# Shaping a minibinder against a carboxymuconolactone decarboxylase-like protein

The target is a carboxymuconolactone decarboxylase-like domain-containing protein from Croceibacterium, possibly just one domain of it.

Target sequence: MYDFIDRPLVRQDRNVQLFVWSMRQWASAALDGRCVCRLVSCAFRSAELKDAVEPLHQAMHALCHHGHTSMRFGAVQRSAITEHEAILLSALIAAGNGQHRTLDTICTALVTSEAAPVLSASLQALSGAFADAELGFATVNG

The site is mostly helical, a hydrophobic surface bordered by arginines and a loop. The starting minibinder has 77 residues and meets it with helices 2 and 3 and the loop between them.

Starting sequence: MEILKKFIKKIEEVKNIPKEEKEKALKEAIKIFNKEGEEFAESFKDFDNLSPEELKELKLFGDLLFSLLRLIRSIND

Structure prediction before any mutation:
């Protein structure tokens, strides 16, 4: 059972809120042909997450250009997270818990075999940057 | 923090709107935030060399973003 699918953001921590917002902003801008690199950088830097900016870009690029299916991200105002957003959050949790086999399995399910290692490395770097800012995705209880 | 002026006013208005009307008002606030936020982000020349004033503005921007995210949550409370 996916813990995040169709659940309001009110039940998620600040790390989830910021990550989901950043994905949605990136996806929205890509559809409009806009660049939000600086907007997302402002948001991440305001939370001491400057090292998450490049990994986020690489992950979104892999998902958009090498995905097995079109990713469906919610609109920024949507309170509930989508199935694809929940899968990515599960990948970040797996990365934060050191569950690299689980992470690789998720990435292989999302993108082509050629892109899966890049997505996995990007999500590990994302999770690490969030952990360094005390916004880590790892669950102590597991 | 002249660039984010309309957003700051709008977010305060949304806080005072009845719950059943907040969704429409929040969509408008998000549009304002996206427009002014992109302009705000473009005002920085070098993120690796922020002045003390730029750092203060960046921290306020972060507070405003999380205020917006909190309001999005409140629609479903």
């Amino acid at each position: 059972m996916y813990d995040f699918i169709d659940r309001p953001l009110v039940r998620q921590d600040r790390n989830v809120q910021l990550f989901v917002w950043s994905m949605r902003q990136w996806a929205s801008a890509a559809l409009d042909g806009r660049c939000v690199c600086r907007l997302v950088s402002c948001a991440f830097r305001s939370a001491e997450l400057k090292d998450a900016v490049e990994p986020l870009h690489q992950a979104m690029h892999a998902l958009c250009h090498h995905g097995h299916t079109s990713m469906r991200f919610g609109a920024v105002q949507r309170s509930a997270i989508t199935e694809h957003e929940a899968i990515l959050l599960s990948a970040l949790i797996a990365a934060g818990n050191g569950q690299h086999r689980t992470l690789d399995t998720i990435c292989t399910a999302l993108v082509t075999s050629e892109a899966a290692p890049v997505l996995s490395a990007s999500l590990q770097a994302l999770s690490g940057a969030f952990a360094d800012a005390e916004l880590g995705f790892a669950t102590v209880n597991g | 923090m002249e660039i984010l002026k309309k957003f700051i006013k709008k977010i305060e208005e949304v806080k005072n709107i009845p719950k059943e009307e907040k969704e429409k008002a929040l969509k408008e606030a998000i549009k304002i935030f996206n427009k002014e936020g992109e302009e705000f982000a473009e005002s920085f020349k070098d993120f690796d060399n922020l002045s003390p004033e730029e750092l203060k503005e960046l921290k306020l921007f972060g507070d405003l973003l999380f205020s917006l995210l909190r309001l999005i949550r409140s629609i479903n409370d």

On the target, Trp21, Leu39, Cys42 and Ala43 offer nonpolar packing, Arg14, Arg38 and Arg45 supply positive charge, and the loop presents Val76, Gln77 and Ser79. All structures and binding outcomes here are computational estimates, and none has been measured. Each candidate is built on the current lead, initially the starting design.

## 1. L65M+L69N+R73M

Introducing L65M+L69N+R73M into the binder sharply decreases its predicted affinity. Both methionines keep their predecessors' partners, while binder Asn69 hydrogen-bonds to target Trp21 but gives up the leucine's packing on Gln17. A polar residue may be a poor trade on this nonpolar surface, though its effect cannot be separated from the others. The starting design stays.

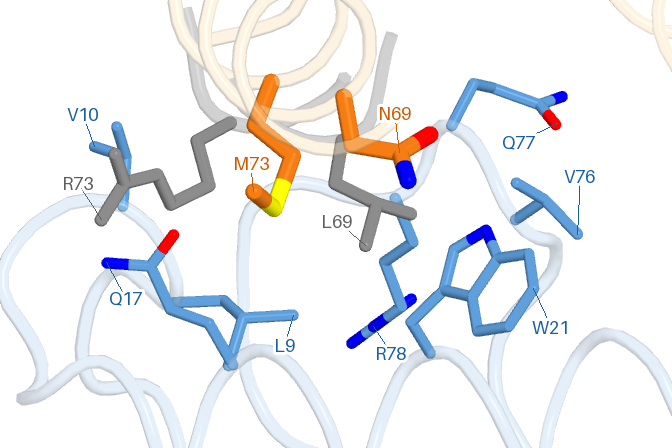
R73M and L69N near target Val10, Gln17 and Trp21, with the old binder overlaid on the new pose, old side chains gray, new ones orange and target residues blue. These views use one predicted model apiece and draw its polar contacts as dashes; the text goes by what most predictions agree on, which may be fewer bonds.

## 2. F33L+N34M+D77E

The F33L+N34M+D77E variant is likely to bind much less avidly than the current lead. Binder Met34 rests against target Trp21 and Gln25, replacing the asparagine's hydrogen bond to Gln25. Binder Leu33 loses a glancing contact with target Trp21, and Glu77 lets go of target Val10. The added packing apparently cannot cover these losses.

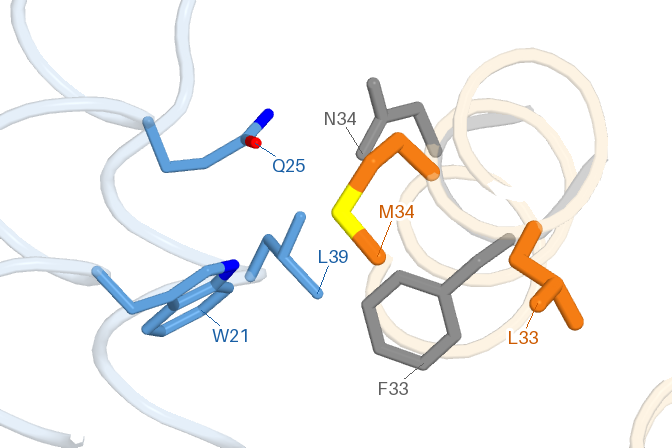
N34M and F33L beside target Trp21, Gln25 and Leu39.

## 3. F33Y+D48E+L65T

The F33Y+D48E+L65T variant is predicted to associate far less readily than the current lead. It cannot be placed reliably, so only the old contacts are informative: binder Phe33 grazes target Trp21, Asp48 pairs with target Arg45, and Leu65 covers target Trp21 and Ala43. A small, polar threonine may leave that last patch poorly covered.

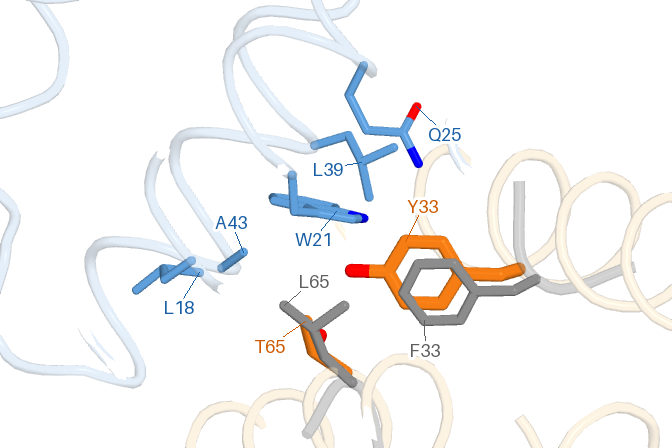
F33Y and L65T with target Leu18, Trp21 and Ala43.

## 4. A41S+L58A+R73Q

Following A41S+L58A+R73Q, the target is expected to be bound much more weakly. No dependable pose emerges. In the current lead, Ala41 sits against target Arg38, Leu58 spans target Cys42, Arg45 and Ser46, and Arg73 lies on target Leu9 and Val10. Cutting the leucine back to alanine plausibly removes useful packing.

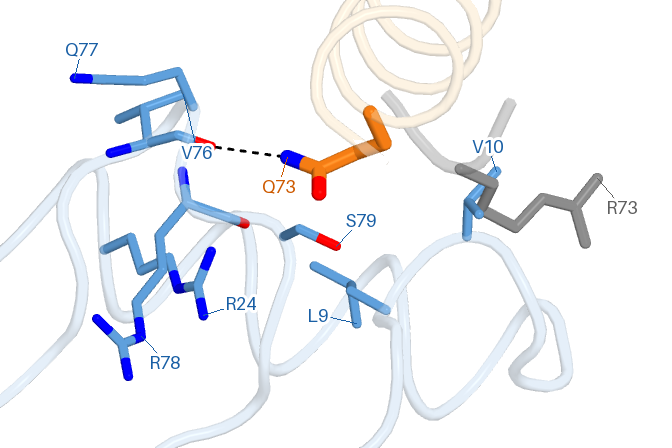
R73Q with target Leu9, Val10 and Ser79.

## 5. I30L+F61Q+N76G

With I30L+F61Q+N76G, the prediction is far poorer binding. The new geometry is uncertain, but glutamine would put a polar amide where binder Phe61 covers target Leu39, Cys42 and Ala43. Glycine also removes the side chain with which binder Asn76 meets target Ser79, and Leu30 reshapes a contact with target Val76 and Gln77.

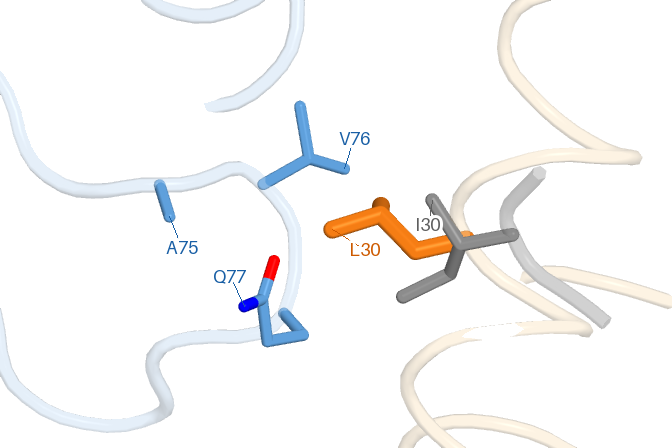
I30L near target Val76 and Gln77, with the variant overlaid on the earlier design's pose.

## 6. F61L+L69F+R73K

Introducing F61L+L69F+R73K is predicted to lower binding steeply. Binder Phe69 adds a contact with target Leu18, and Lys73 trades target Leu9 and Val10 for a salt bridge to Asp13. Binder Leu61, however, reaches only Cys42 of the target patch that phenylalanine covers, and binder Glu42 loses its bridge to target Arg38. These losses may outweigh the gains.

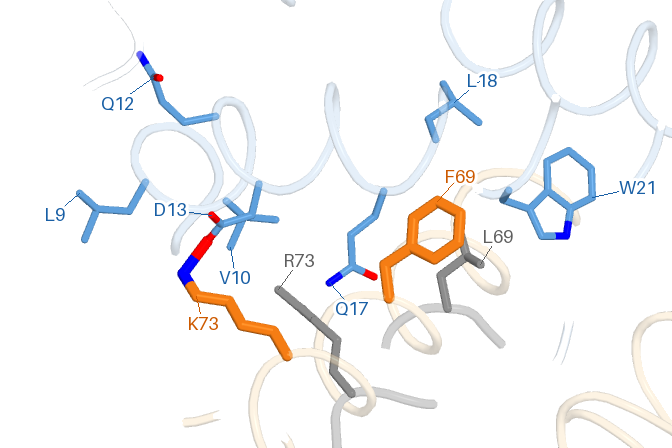
R73K and L69F with target Asp13, Gln17, Leu18 and Trp21.

## 7. E42L+F61L+L69V

Introducing E42L+F61L+L69V greatly decreases the computed affinity. The pose is unresolved. Leucine cannot replace binder Glu42's salt bridge to target Arg38, and the other substitutions shrink side chains facing the target's Cys42 patch and Trp21. F61L has now appeared in two unfavorable candidates, which is suggestive without isolating it.

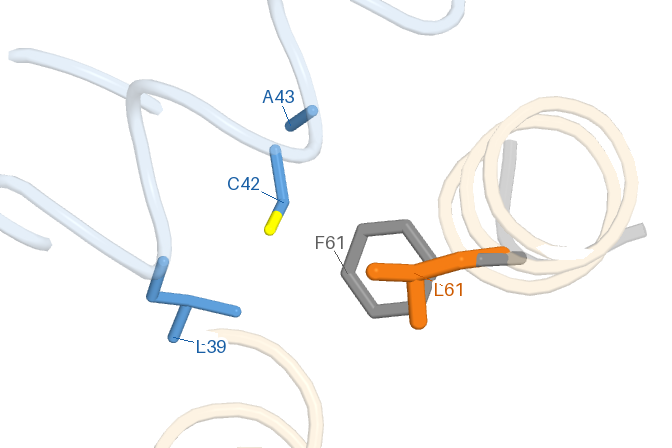
F61L with target Leu39, Cys42 and Ala43.

## 8. I30T+F40I+L65Y

The I30T+F40I+L65Y variant is expected to bind far less avidly than the current lead. Without a trustworthy pose, the cause is conjecture. Binder Thr30 and Ile40 offer less nonpolar surface to the target's Val76 loop and Cys42, respectively, while tyrosine may crowd the place binder Leu65 occupies beside target Trp21.

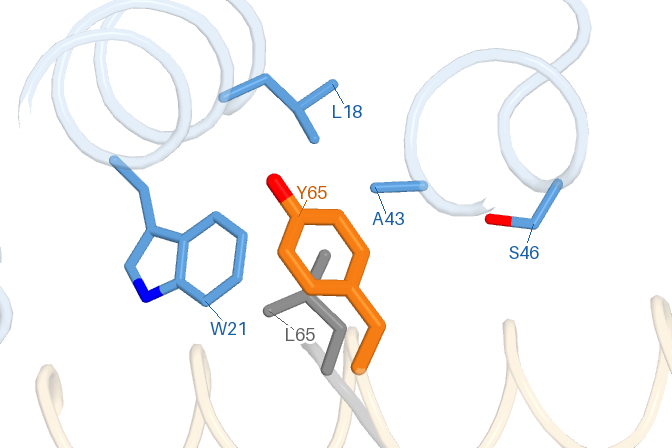
L65Y with target Leu18, Trp21, Ala43 and Ser46.

## 9. R70E+R73D+N76Q

The R70E+R73D+N76Q variant is predicted to associate more readily than the current lead. Binder Arg70 sits close to target Arg14, and Glu70 removes that like-charge pairing while resting on target Val10. Binder Asp73 keeps the Val10 contact and hydrogen-bonds to target Ser79, against which binder Gln76 packs without the asparagine's hydrogen bond. Replacing two arginines with acids probably suits this basic edge of the site, even though no new salt bridge appears. All three substitutions carry forward in the new lead.

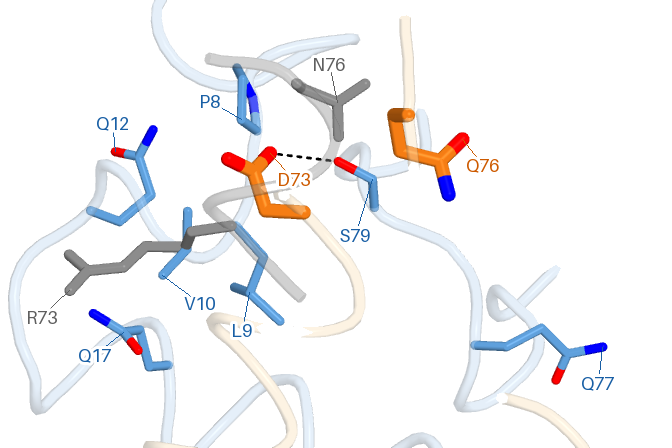
R73D and N76Q with target Val10, Gln77 and Ser79.

## 10. K27H+L50Q+F61Y

Following K27H+L50Q+F61Y, modelled binding is much weaker than for the current lead. Binder residues 27 and 50 still only brush target Gln77 and Arg45, and Tyr61 retains target Leu39, Cys42 and Ala43. The contacts do not explain the drop, although burying a hydroxyl on that nonpolar patch could be costly.

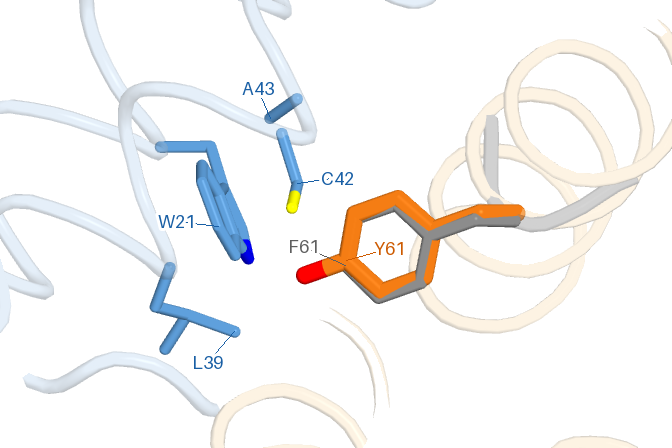
F61Y with target Trp21, Leu39, Cys42 and Ala43.

## 11. E42M+I72E+D73P

For E42M+I72E+D73P, the upshot is far worse predicted binding. No reliable complex emerges. Binder Glu42 now only skims target Arg38, so suspicion falls on helix 3. Glutamate puts a charge where binder Ile72 lies against target Gln77 and Ser79, and proline may distort the helix while removing the aspartate that bonds to Ser79.

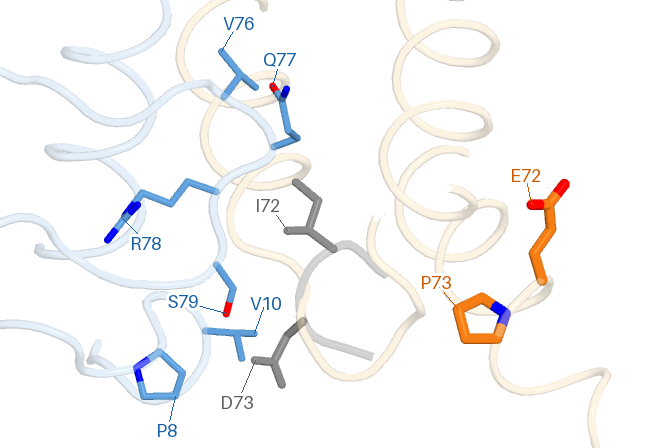
I72E and D73P near target Val10, Gln77 and Ser79, overlaid on the earlier design's pose.

## 12. L58V+L69F+D73E

Introducing L58V+L69F+D73E is expected to lower binding substantially. Yet binder Val58 adds target Ser46, Phe69 meets target Trp21 as well as Gln17, and Glu73 exchanges the bond to target Ser79 for a salt bridge to Arg11. Binder Asp48 does lose its bridge to target Arg45, but the contacts give no clear explanation.

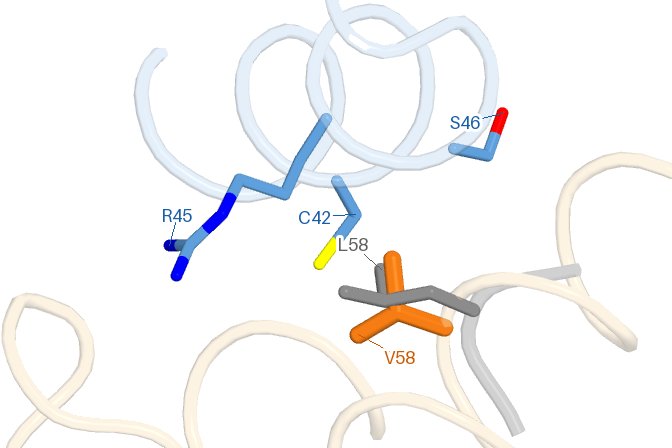
L58V with target Cys42, Arg45 and Ser46.

## 13. F47W+L50Q+L69A

Introducing F47W+L50Q+L69A severely decreases the predicted affinity. The binder's placement is uncertain. Its Phe47 normally fits against target Ser41, Cys42 and Arg45, with a backbone hydrogen bond to the arginine, and tryptophan may be too large there. Binder Leu50 is peripheral, while Ala69 would probably fall short of target Gln17.

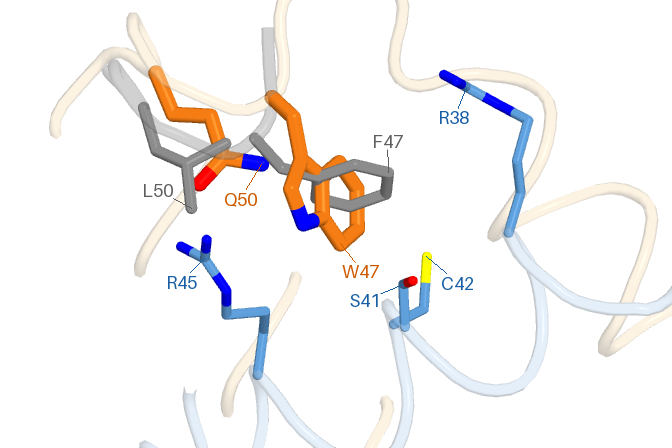
F47W and L50Q near target Ser41, Cys42 and Arg45, overlaid on the earlier design's pose.

## 14. L26H+L65W+F66W

The L26H+L65W+F66W variant is predicted to bind much less avidly than the current lead. It has no well-defined pose. Binder Leu26 only grazes target Gln77, but Leu65 lies on target Trp21 and Phe66 on target Arg14, Gln17 and Leu18. Adjacent tryptophans may overfill the space between the helices.

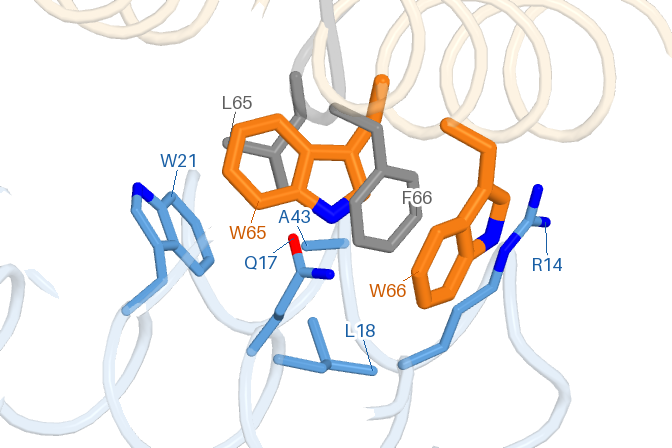
F66W and L65W with target Arg14, Gln17, Leu18 and Trp21.

## 15. I30G+E70D+I72A

The I30G+E70D+I72A variant is computed to associate far less readily. Binder Asp70 gains a salt bridge to target Arg14, but Gly30 and Ala72 surrender nearly all the isoleucines' packing on target Val76, Gln77 and Ser79. An extra charge pair seems a poor substitute for holding that loop, and glycine may also loosen helix 2.

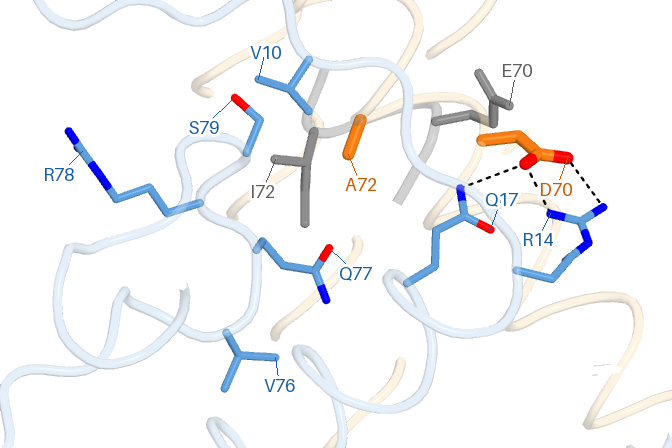
I72A and E70D with target Arg14, Val76, Gln77 and Ser79.

## 16. A41D+L65W+L69V

Following A41D+L65W+L69V, the target is expected to be bound far worse than by the current lead. The new contacts cannot be assigned. An acid near target Arg38 sounds attractive, but binder Ala41 approaches closely enough for a backbone hydrogen bond and may leave little room. Trp65 and Val69 also reshape the binder surface facing target Trp21 and Gln17.

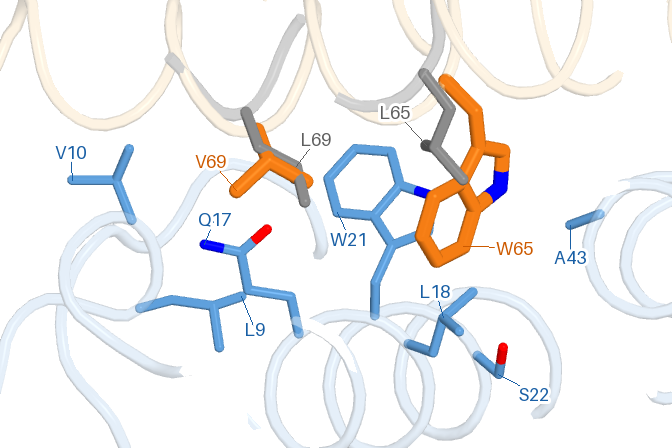
L65W and L69V with target Gln17, Leu18 and Trp21.

## 17. E38Q+L58I+L68Y

With E38Q+L58I+L68Y, the prediction is better binding. Binder Leu68 makes no consistent contact, whereas the longer Tyr68 reaches target Val76. Binder Ile58 shifts from target Cys42 toward Ser46 while keeping Arg45, and binder Lys59 gains a hydrogen bond to the Ser46 backbone. Binder Gln38 stays marginal. Wider coverage at both edges may outweigh contacts lost around target Val10, Gln17 and Leu18, though no single substitution can be credited. This candidate becomes the current lead.

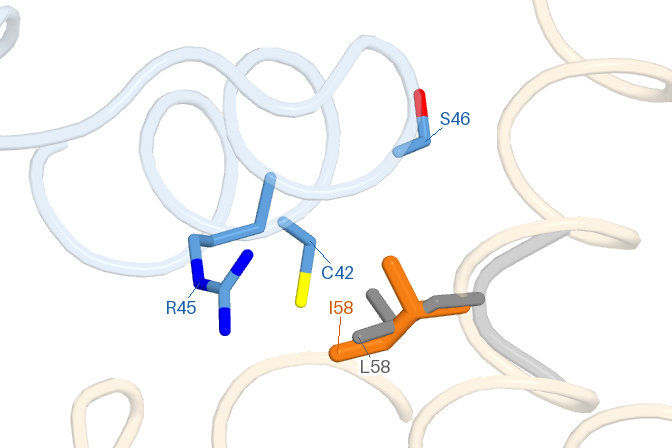
L58I with target Cys42, Arg45 and Ser46.

## 18. F7I+E42D+I72V

Introducing F7I+E42D+I72V is predicted to lower binding. Binder position 7 stays off the interface, and Asp42 gains a salt bridge to target Arg38. The shorter binder Val72 keeps target Gln77 but loses Val76, and some contacts with target Trp21 and Gln25 also lapse. Again, lost packing appears to outweigh a new charge pair, and the current lead stands.

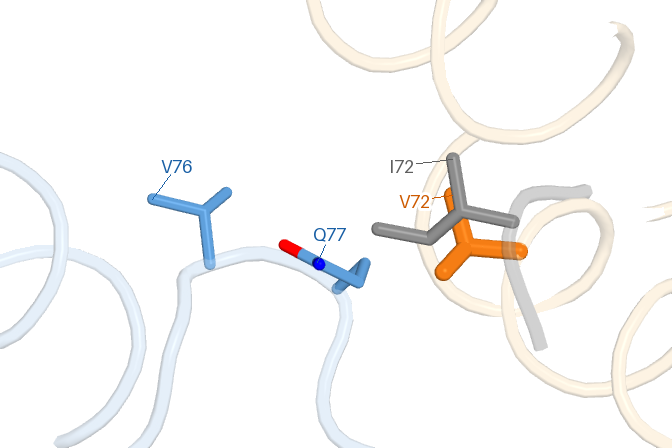
I72V with target Val76 and Gln77.

## What the target wants

The best design is candidate 17, which carries E38Q+L58I+L68Y+R70E+R73D+Q76 in place of the starting residues, the last from N76Q. It is predicted to bind far better than the start, with a confidently modelled interface.

Final sequence: MEILKKFIKKIEEVKNIPKEEKEKALKEAIKIFNKEGQEFAESFKDFDNLSPEELKEIKLFGDLLFSYLELIDSIQD

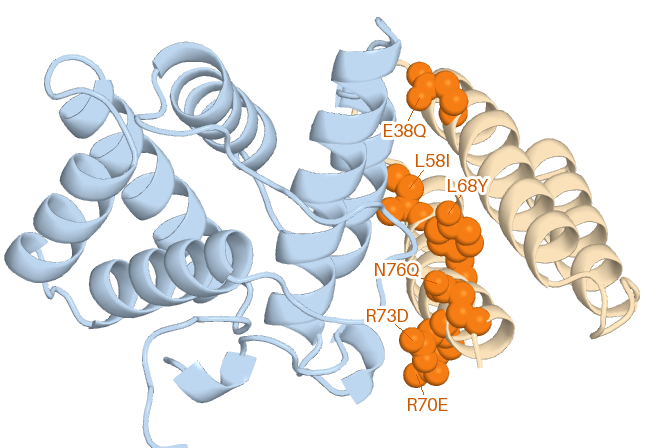
The whole final complex, with the target pale blue, the binder pale orange and side chains that differ from the start as orange spheres.

Because substitutions always come in groups, preferences at single positions are inferences. The predictions favor a closely fitted hydrophobic center: binder Phe40, Phe47 and Phe61 around target Cys42, and binder Phe33, Leu65 and Leu69 on target Trp21. Alongside, a small binder Ala41 and Phe44 make backbone hydrogen bonds to target Arg38, and binder Asn34 bonds to target Gln25.

At the edges, they favor substantial side chains at binder Ile30, Tyr68 and Ile72 against target Val76 and Gln77, and binder Ile58 and Lys59 beside target Ser46 and Glu48. Acids appear to suit the end of helix 3 better than arginines. In the final model, binder Glu70 pairs with target Arg11, Asp73 bonds to target Ser79, and Gln76 bonds to the backbone of target Gln77.

The predictions argue against making the center more polar, enlarging or trimming its side chains, putting glycine or proline into the contact helices, and giving up packing to gain a salt bridge.